A histidine on a helix, flanked by acidic side chains, marked the site on our target, a bacterial DUF302 domain-containing protein. The binder was an antibody Fv, numbered here sequentially along each chain. All structures and binding outcomes were computed, not measured.

The target sequence: MNYAYEEKSTQSFEDTLHTLKEAIADNAFGVLYEVNLKDKITSKGFDFDSNFTVLDVCNPKLAKDFLDKQIEVGYFLPCKVVVYEKDDSVYAGVLKPTILIDMVENHDLMGAAKEVEDILITAVKTAVKAD

The starting antibody: VH: QVQLVQSGAEVKKPGASVKVSCKAFGYTFTSQGMHWVRQAPGQGLEWVGWIQPRLDLTNYAQKFQGRVTMTRDTSISTAYMELSRLRSDDTAVYYCARGRQPRLNLAIWGQGTMVTVSS VL: DIQMTQSPSSVSASVGDRVTIACRASESIETFLNWYQQRPGKAPQLLIHAASKLQSGVPSRFSGSGSGTDFTLTINSLQPEDFATYYCQQSKELPFTFGGGTKLEIK

In silico complex, binder last:
Amino acid sequence: MNYAYEEKSTQSFEDTLHTLKEAIADNAFGVLYEVNLKDKITSKGFDFDSNFTVLDVCNPKLAKDFLDKQIEVGYFLPCKVVVYEKDDSVYAGVLKPTILIDMVENHDLMGAAKEVEDILITAVKTAVKAD
Amino acid sequence: QVQLVQSGAEVKKPGASVKVSCKAFGYTFTSQGMHWVRQAPGQGLEWVGWIQPRLDLTNYAQKFQGRVTMTRDTSISTAYMELSRLRSDDTAVYYCARGRQPRLNLAIWGQGTMVTVSS
Amino acid sequence: DIQMTQSPSSVSASVGDRVTIACRASESIETFLNWYQQRPGKAPQLLIHAASKLQSGVPSRFSGSGSGTDFTLTINSLQPEDFATYYCQQSKELPFTFGGGTKLEIK
């Protein structure tokens, strides 16, 4: 898939999620919003048995730098990382900032987008391995 | 194998500045944040601040804002903490520390640097 | 900032005793809590991360529990090397904050 980077985890869903939060925080990103789609769907009475947690993550200083250069980048902020279950396996992933920035055709931002992407990919790689 | 080695003890007068170094070995220096923690004699642990070497981003505890500067030189895998306008109550052991991986725990500590501030 | 309150500030105990140390956060930190042991003249050592997960090489007589705001470190069957100061620390957000410490002394 070209829109996201993901890896299969060797840890449980809960441990993968916990480690992912630590790794993004170690790189100065905060979690602005967290939702488990399973919880949300089942709370409304619909069946859905796979955990899928979405984290909206942001470094306000980096976000300001993007928005100062092009305010429309706000459509793609905050960055999105996920942990989910599929076929008895756990995955962690990130929606690629470089794919999103490429869509607005602003090459001045691509270098910064790549840097953010590399940080979040490193966080995913940390989260999928036990200590 | 992963190791943090700090500069030696310093004795300073009130009003001076001190710059403590922390050289990292055995890992990619830019892949993780580096924390600074101090401990006054007979006292508890106090977080001073943090730097992410790749992004050159810092976060300082409020009580040190305006007096502390954290920097790094990525070419020699070294982090620095500079504390200015020293007072006697800045006398402490200063540690650098990081997680074993990019995690929010302090699994790996430098040996500590004693900074003594006296007239 | 998230404040961490640790109790007791000191405890006197004998080899073989069971000791429990409490740590309370001013707001929920989920399970983002670490425990450290510090022997005199040494840097702190990480004992437990994620509230309950023992670091490699830490003896099984150490255990951690809790989530949210209330956390406990338990040491079963104290050994001579366990007489040290123990700190909790939240890792939910920066600035990191530590508990005030618990000095465990031989009775």

## Heavy-chain Gly33→Asn

We began with heavy-chain Gly33→Asn in CDR-H1, where the glycine backbone hydrogen-bonded to the target's Asp26. Predicted binding was sharply reduced. The variant could not be placed reliably; perhaps such a close backbone approach left no room for asparagine.

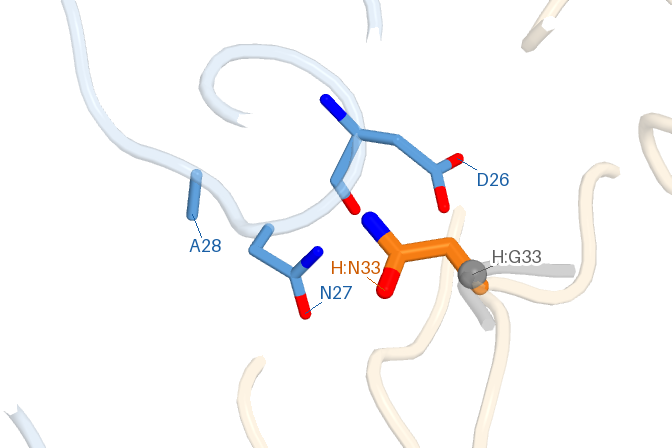
Heavy-chain Gly33→Asn is overlaid on the earlier pose, old residue gray and new orange, with target Asp26, Asn27 and Ala28 in blue. Throughout, dashed lines are the polar contacts of just the one model drawn; the text follows the consensus of the predictions, so the two can differ.

## Light-chain Glu30→Ala

In CDR-L1, light-chain Glu30→Ala replaced a salt-bridge partner of the target's Lys21. The modelled interaction became much weaker than the start's. No trustworthy pose emerged, but losing the charge pair was a plausible cause.

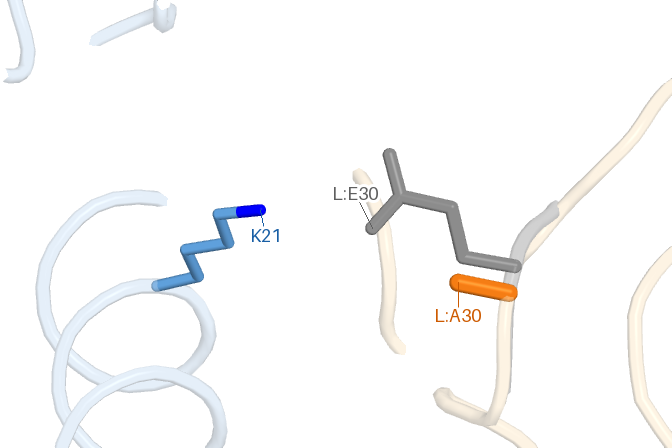
Light-chain Glu30→Ala is shown with target Lys21.

## Light-chain Phe32→Val

In the same loop, light-chain Phe32→Val removed a ring resting against the target's His18, Lys21 and Glu22. Predicted affinity decreased steeply. The new contacts were uncertain, though valine was probably too short to cover that stretch of helix.

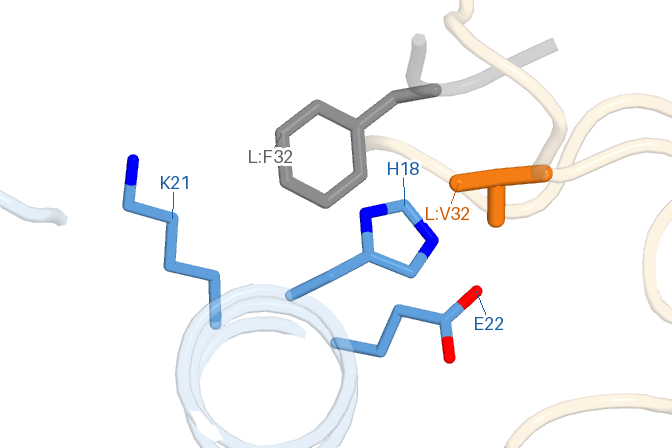
Light-chain Phe32→Val appears beside target His18, Lys21 and Glu22.

## Heavy-chain Arg103→His

Heavy-chain Arg103→His altered CDR-H3. The arginine lay against the target's Thr19, hydrogen-bonded to its Lys129 backbone and formed a salt bridge with its Asp131. The modelled interface deteriorated badly. With no dependable pose, we could only infer that histidine, shorter and mostly neutral, lacked the necessary reach and charge.

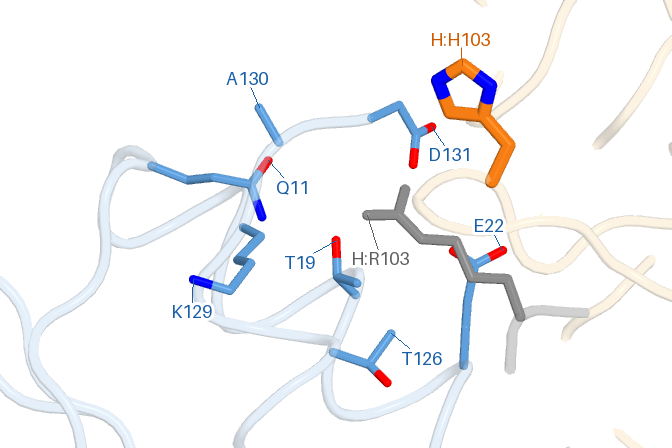
Heavy-chain Arg103→His is overlaid on the earlier pose, with target residues including Thr19, Lys129 and Asp131.

## Light-chain His49→Lys

Light-chain His49→Lys changed a framework residue that only grazed the target's Asp131. This edit was expected to hurt considerably. Lysine near an aspartate might have looked attractive, but the complex could not be modelled convincingly, and the faint original contact did not explain why.

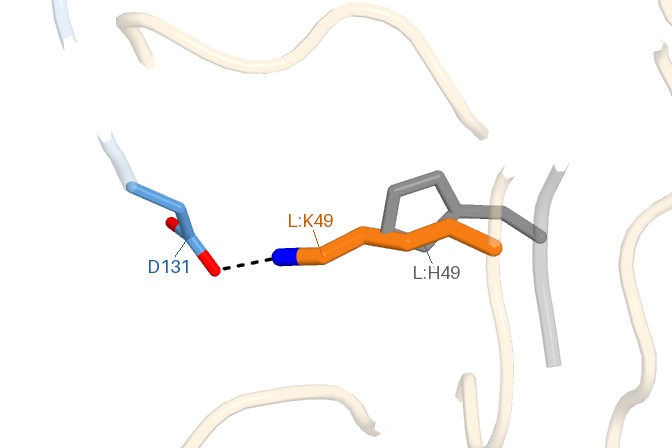
Light-chain His49→Lys is shown with target Asp131.

## Heavy-chain Gln52→His

In CDR-H2, heavy-chain Gln52→His replaced an amide that leaned on the target's Asn27 and hydrogen-bonded to it. Predicted binding fell far below that of the start. The pose was unresolved; possibly a rigid ring fitted less well than the flexible glutamine.

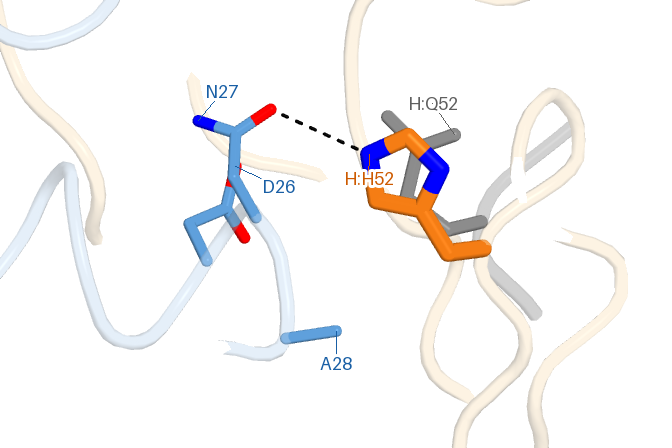
Heavy-chain Gln52→His appears with target Asp26, Asn27 and Ala28.

## Heavy-chain Ser31→Tyr

Heavy-chain Ser31→Tyr enlarged a CDR-H1 residue that just brushed the target's Asn27. The modelled interaction got weaker, so the start remained the best design so far. Bulk may have been the trouble, although there was no reliable structure to show it.

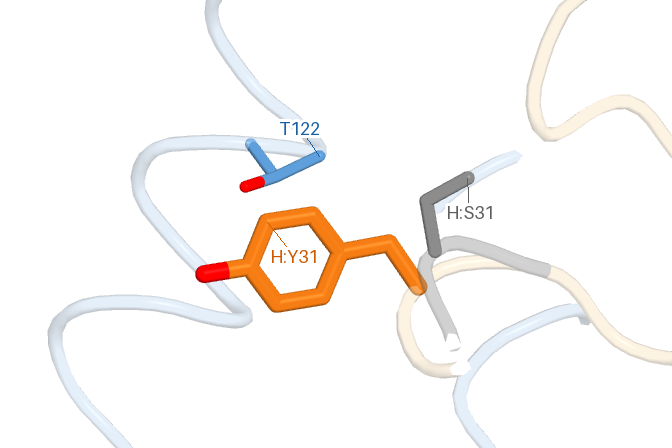
Heavy-chain Ser31→Tyr is drawn with target Thr122.

## Heavy-chain Pro102→Gly

Back in CDR-H3, heavy-chain Pro102→Gly took away a ring that sat against the target's Thr126. Predicted binding was greatly improved, and the edit was carried forward.

Glycine itself only skimmed the target's Glu22, Ala23 and Asp26. However, heavy-chain Leu104 gained a backbone hydrogen bond to target Glu22, while heavy-chain Gln52 lost its hydrogen bond to target Asn27. Removing proline's bulk and rigidity probably let the loop settle against the helix.

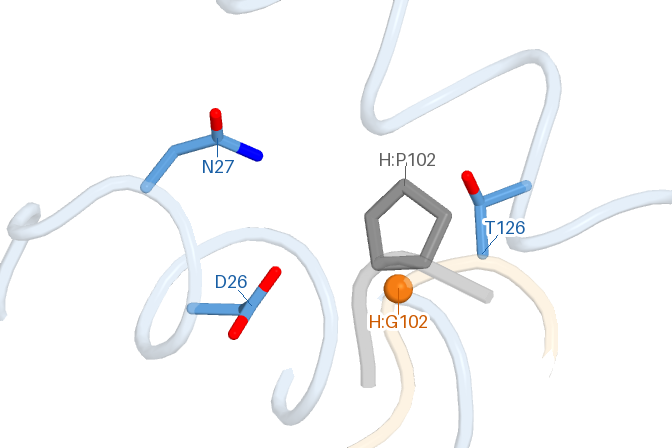
Heavy-chain Pro102→Gly is shown with target Asp26, Asn27 and Thr126.

## Light-chain Ser91→Tyr

In CDR-L3, light-chain Ser91→Tyr replaced a serine that scarcely reached the target's Glu22. Predicted affinity increased, making this variant the best design so far.

The tyrosine pressed against target His18 and Glu22 and hydrogen-bonded to the histidine. Its neighbours paid a price: light-chain Thr31 lost its backbone bond to His18, and light-chain Phe32 its packing with Glu22. Farther off, heavy-chain Trp50 and Leu57 gained contact with target Ala25 and Ala28, respectively. The ring likely filled space that serine had left empty.

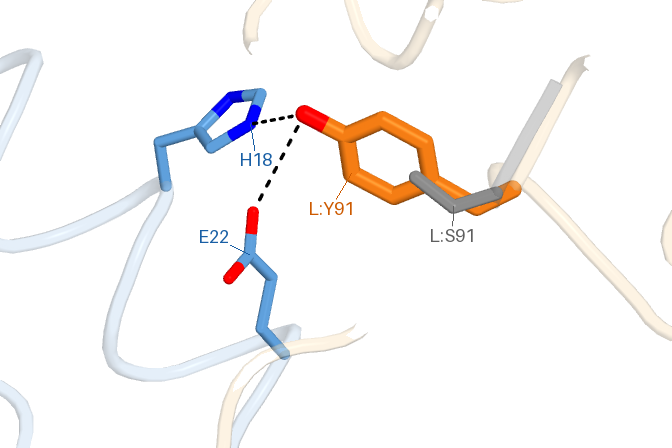
Light-chain Ser91→Tyr appears beside target His18 and Glu22.

## Heavy-chain Gln52→His in a new setting

Heavy-chain Gln52→His then returned, with the glutamine now touching the target's Asn27 without a hydrogen bond. Against the best design so far, the modelled interface deteriorated severely.

Histidine kept the packing and even hydrogen-bonded to Asn27. Yet heavy-chain Trp50 and Arg103 lost packing with target Ala25 and Glu22, respectively, and heavy-chain Arg100 lost a salt bridge to target Asp131. Accommodating the ring apparently cost more than the local bond repaid.

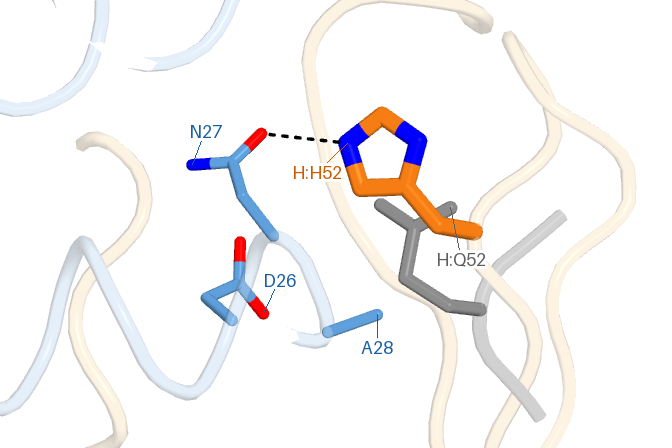
Heavy-chain Gln52→His is drawn with target Asp26, Asn27 and Ala28.

## Heavy-chain Arg54→Tyr

Heavy-chain Arg54→Tyr swapped a CDR-H2 arginine that lay against the target's Ile119. Predicted binding was reduced. Tyrosine kept that contact, and both it and heavy-chain Leu55 picked up target Glu115. A positive charge probably suited this acidic patch better: in the starting design, the arginine had paired with target Glu115 and Asp118.

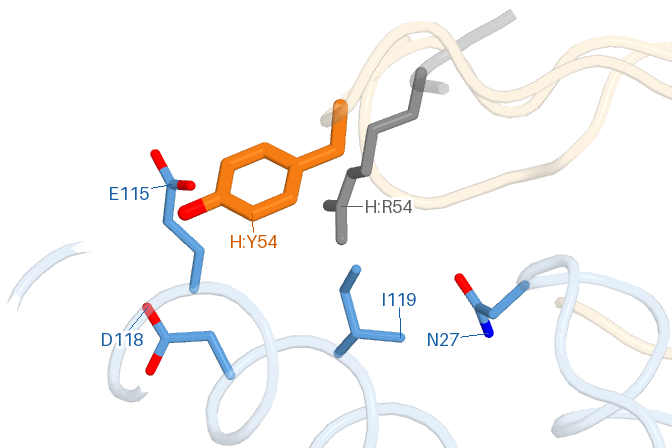
Heavy-chain Arg54→Tyr is shown with target Asn27, Glu115, Asp118 and Ile119.

## Light-chain Thr31→Arg

Light-chain Thr31→Arg replaced a CDR-L1 threonine that hydrogen-bonded to the target's His18. Predicted binding was essentially unchanged, and the edit was not kept. Arginine made only glancing contact with the histidine, suggesting that the bond was dispensable, perhaps because light-chain Tyr91 also supplied one.

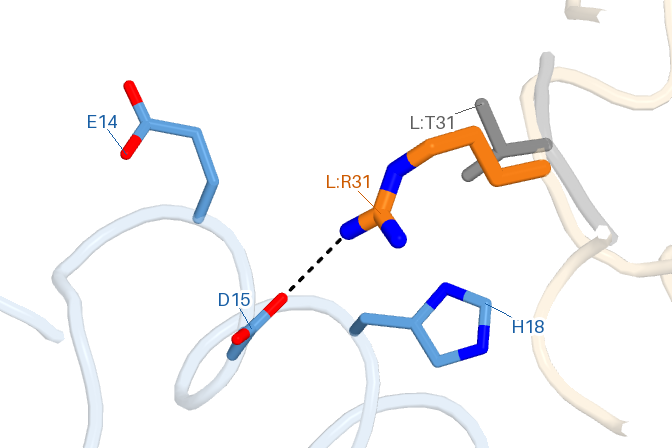
Light-chain Thr31→Arg appears with target Glu14, Asp15 and His18.

## Heavy-chain Leu104→Arg

Heavy-chain Leu104→Arg changed the CDR-H3 leucine that nestled against the target's Glu22 and Asp26, its backbone bonded to the former. Predicted affinity decreased markedly.

Arginine retained those contacts, added a salt bridge to Asp26, and both touched target Ala25 and hydrogen-bonded to its backbone. Meanwhile, heavy-chain Trp50, Gln52 and Leu57 lost their respective packing with target Ala25, Asn27 and Ala28. The longer side chain seemed to have displaced CDR-H2.

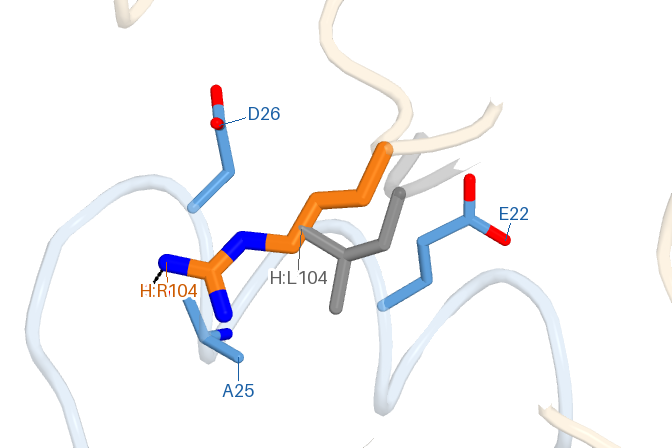
Heavy-chain Leu104→Arg is drawn with target Glu22, Ala25 and Asp26.

## Heavy-chain Gly102→Ala

Heavy-chain Gly102→Ala added a methyl group where CDR-H3 lightly touched the target's Glu22, Ala23, Asp26 and Thr126. The modelled interaction got weaker, so glycine stayed. Alanine made the same faint contacts, but heavy-chain Arg100 and Arg103 lost salt bridges to target Asp131. Together with the proline result, this suggested that the loop benefited from glycine's small size or backbone freedom.

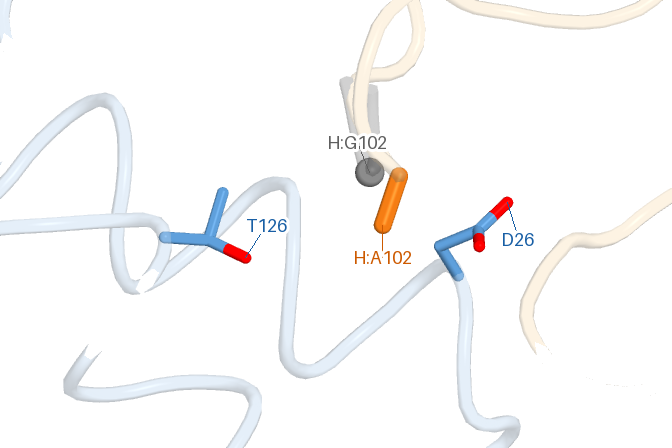
Heavy-chain Gly102→Ala is shown with target Asp26 and Thr126.

## Heavy-chain Leu57→Glu

Heavy-chain Leu57→Glu put a charge into CDR-H2, where leucine rested on the target's Ala28. The modelled interface improved, and the edit was kept.

Glutamate preserved that contact and hydrogen-bonded to target Asn59. Heavy-chain Asn105 also gained a hydrogen bond to target Glu22, although heavy-chain Trp50 lost its packing with target Ala25. Glutamate's carbon stem likely stood in for leucine while its tip found a polar partner.

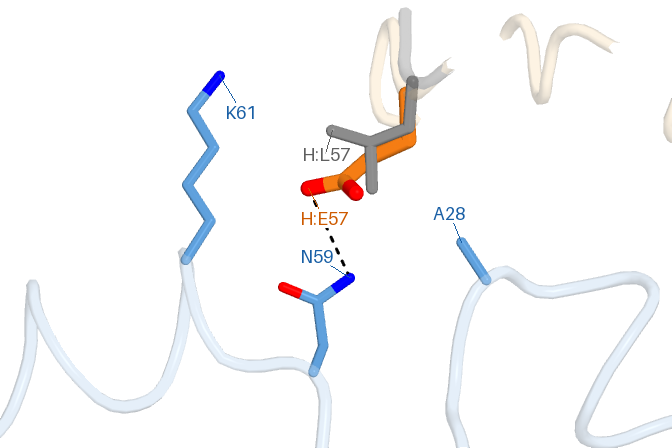
Heavy-chain Leu57→Glu appears with target Ala28, Asn59 and Lys61.

## What the predictions favored

The best design overall combined heavy-chain Pro102→Gly and Leu57→Glu with light-chain Ser91→Tyr. Its interface was confidently modelled, and its predicted binding was far better than the start's.

Its sequence: VH: QVQLVQSGAEVKKPGASVKVSCKAFGYTFTSQGMHWVRQAPGQGLEWVGWIQPRLDETNYAQKFQGRVTMTRDTSISTAYMELSRLRSDDTAVYYCARGRQGRLNLAIWGQGTMVTVSS VL: DIQMTQSPSSVSASVGDRVTIACRASESIETFLNWYQQRPGKAPQLLIHAASKLQSGVPSRFSGSGSGTDFTLTINSLQPEDFATYYCQQYKELPFTFGGGTKLEIK

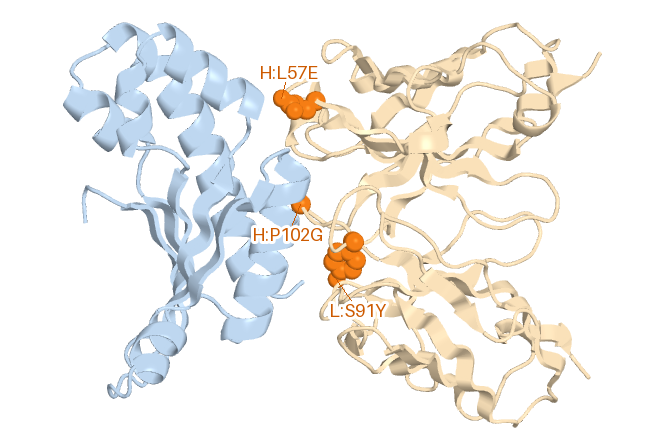
The final complex is shown with the target pale blue, the binder pale orange and side chains that differ from the start as orange spheres.

On the light chain, the predictions favored aromatic rings at positions 32 and 91 around the target's His18, glutamate over alanine at 30, and histidine over lysine at 49. Position 31 tolerated arginine.

On the heavy chain, they favored glycine at 33 and 102, close to target Asp26, and leucine at 104 against target Glu22 and Asp26. Arginine was preferred at 54, beside target Glu115, and at 103, reaching toward the target's C-terminus. Glutamine at 52 and glutamate at 57 suited the surface around target Asn27, Ala28 and Asn59.

The predictions argued against added bulk at heavy-chain 31, 33 and 102, and against histidine at 52 or arginine at 104, where new local bonds came with lost contacts elsewhere.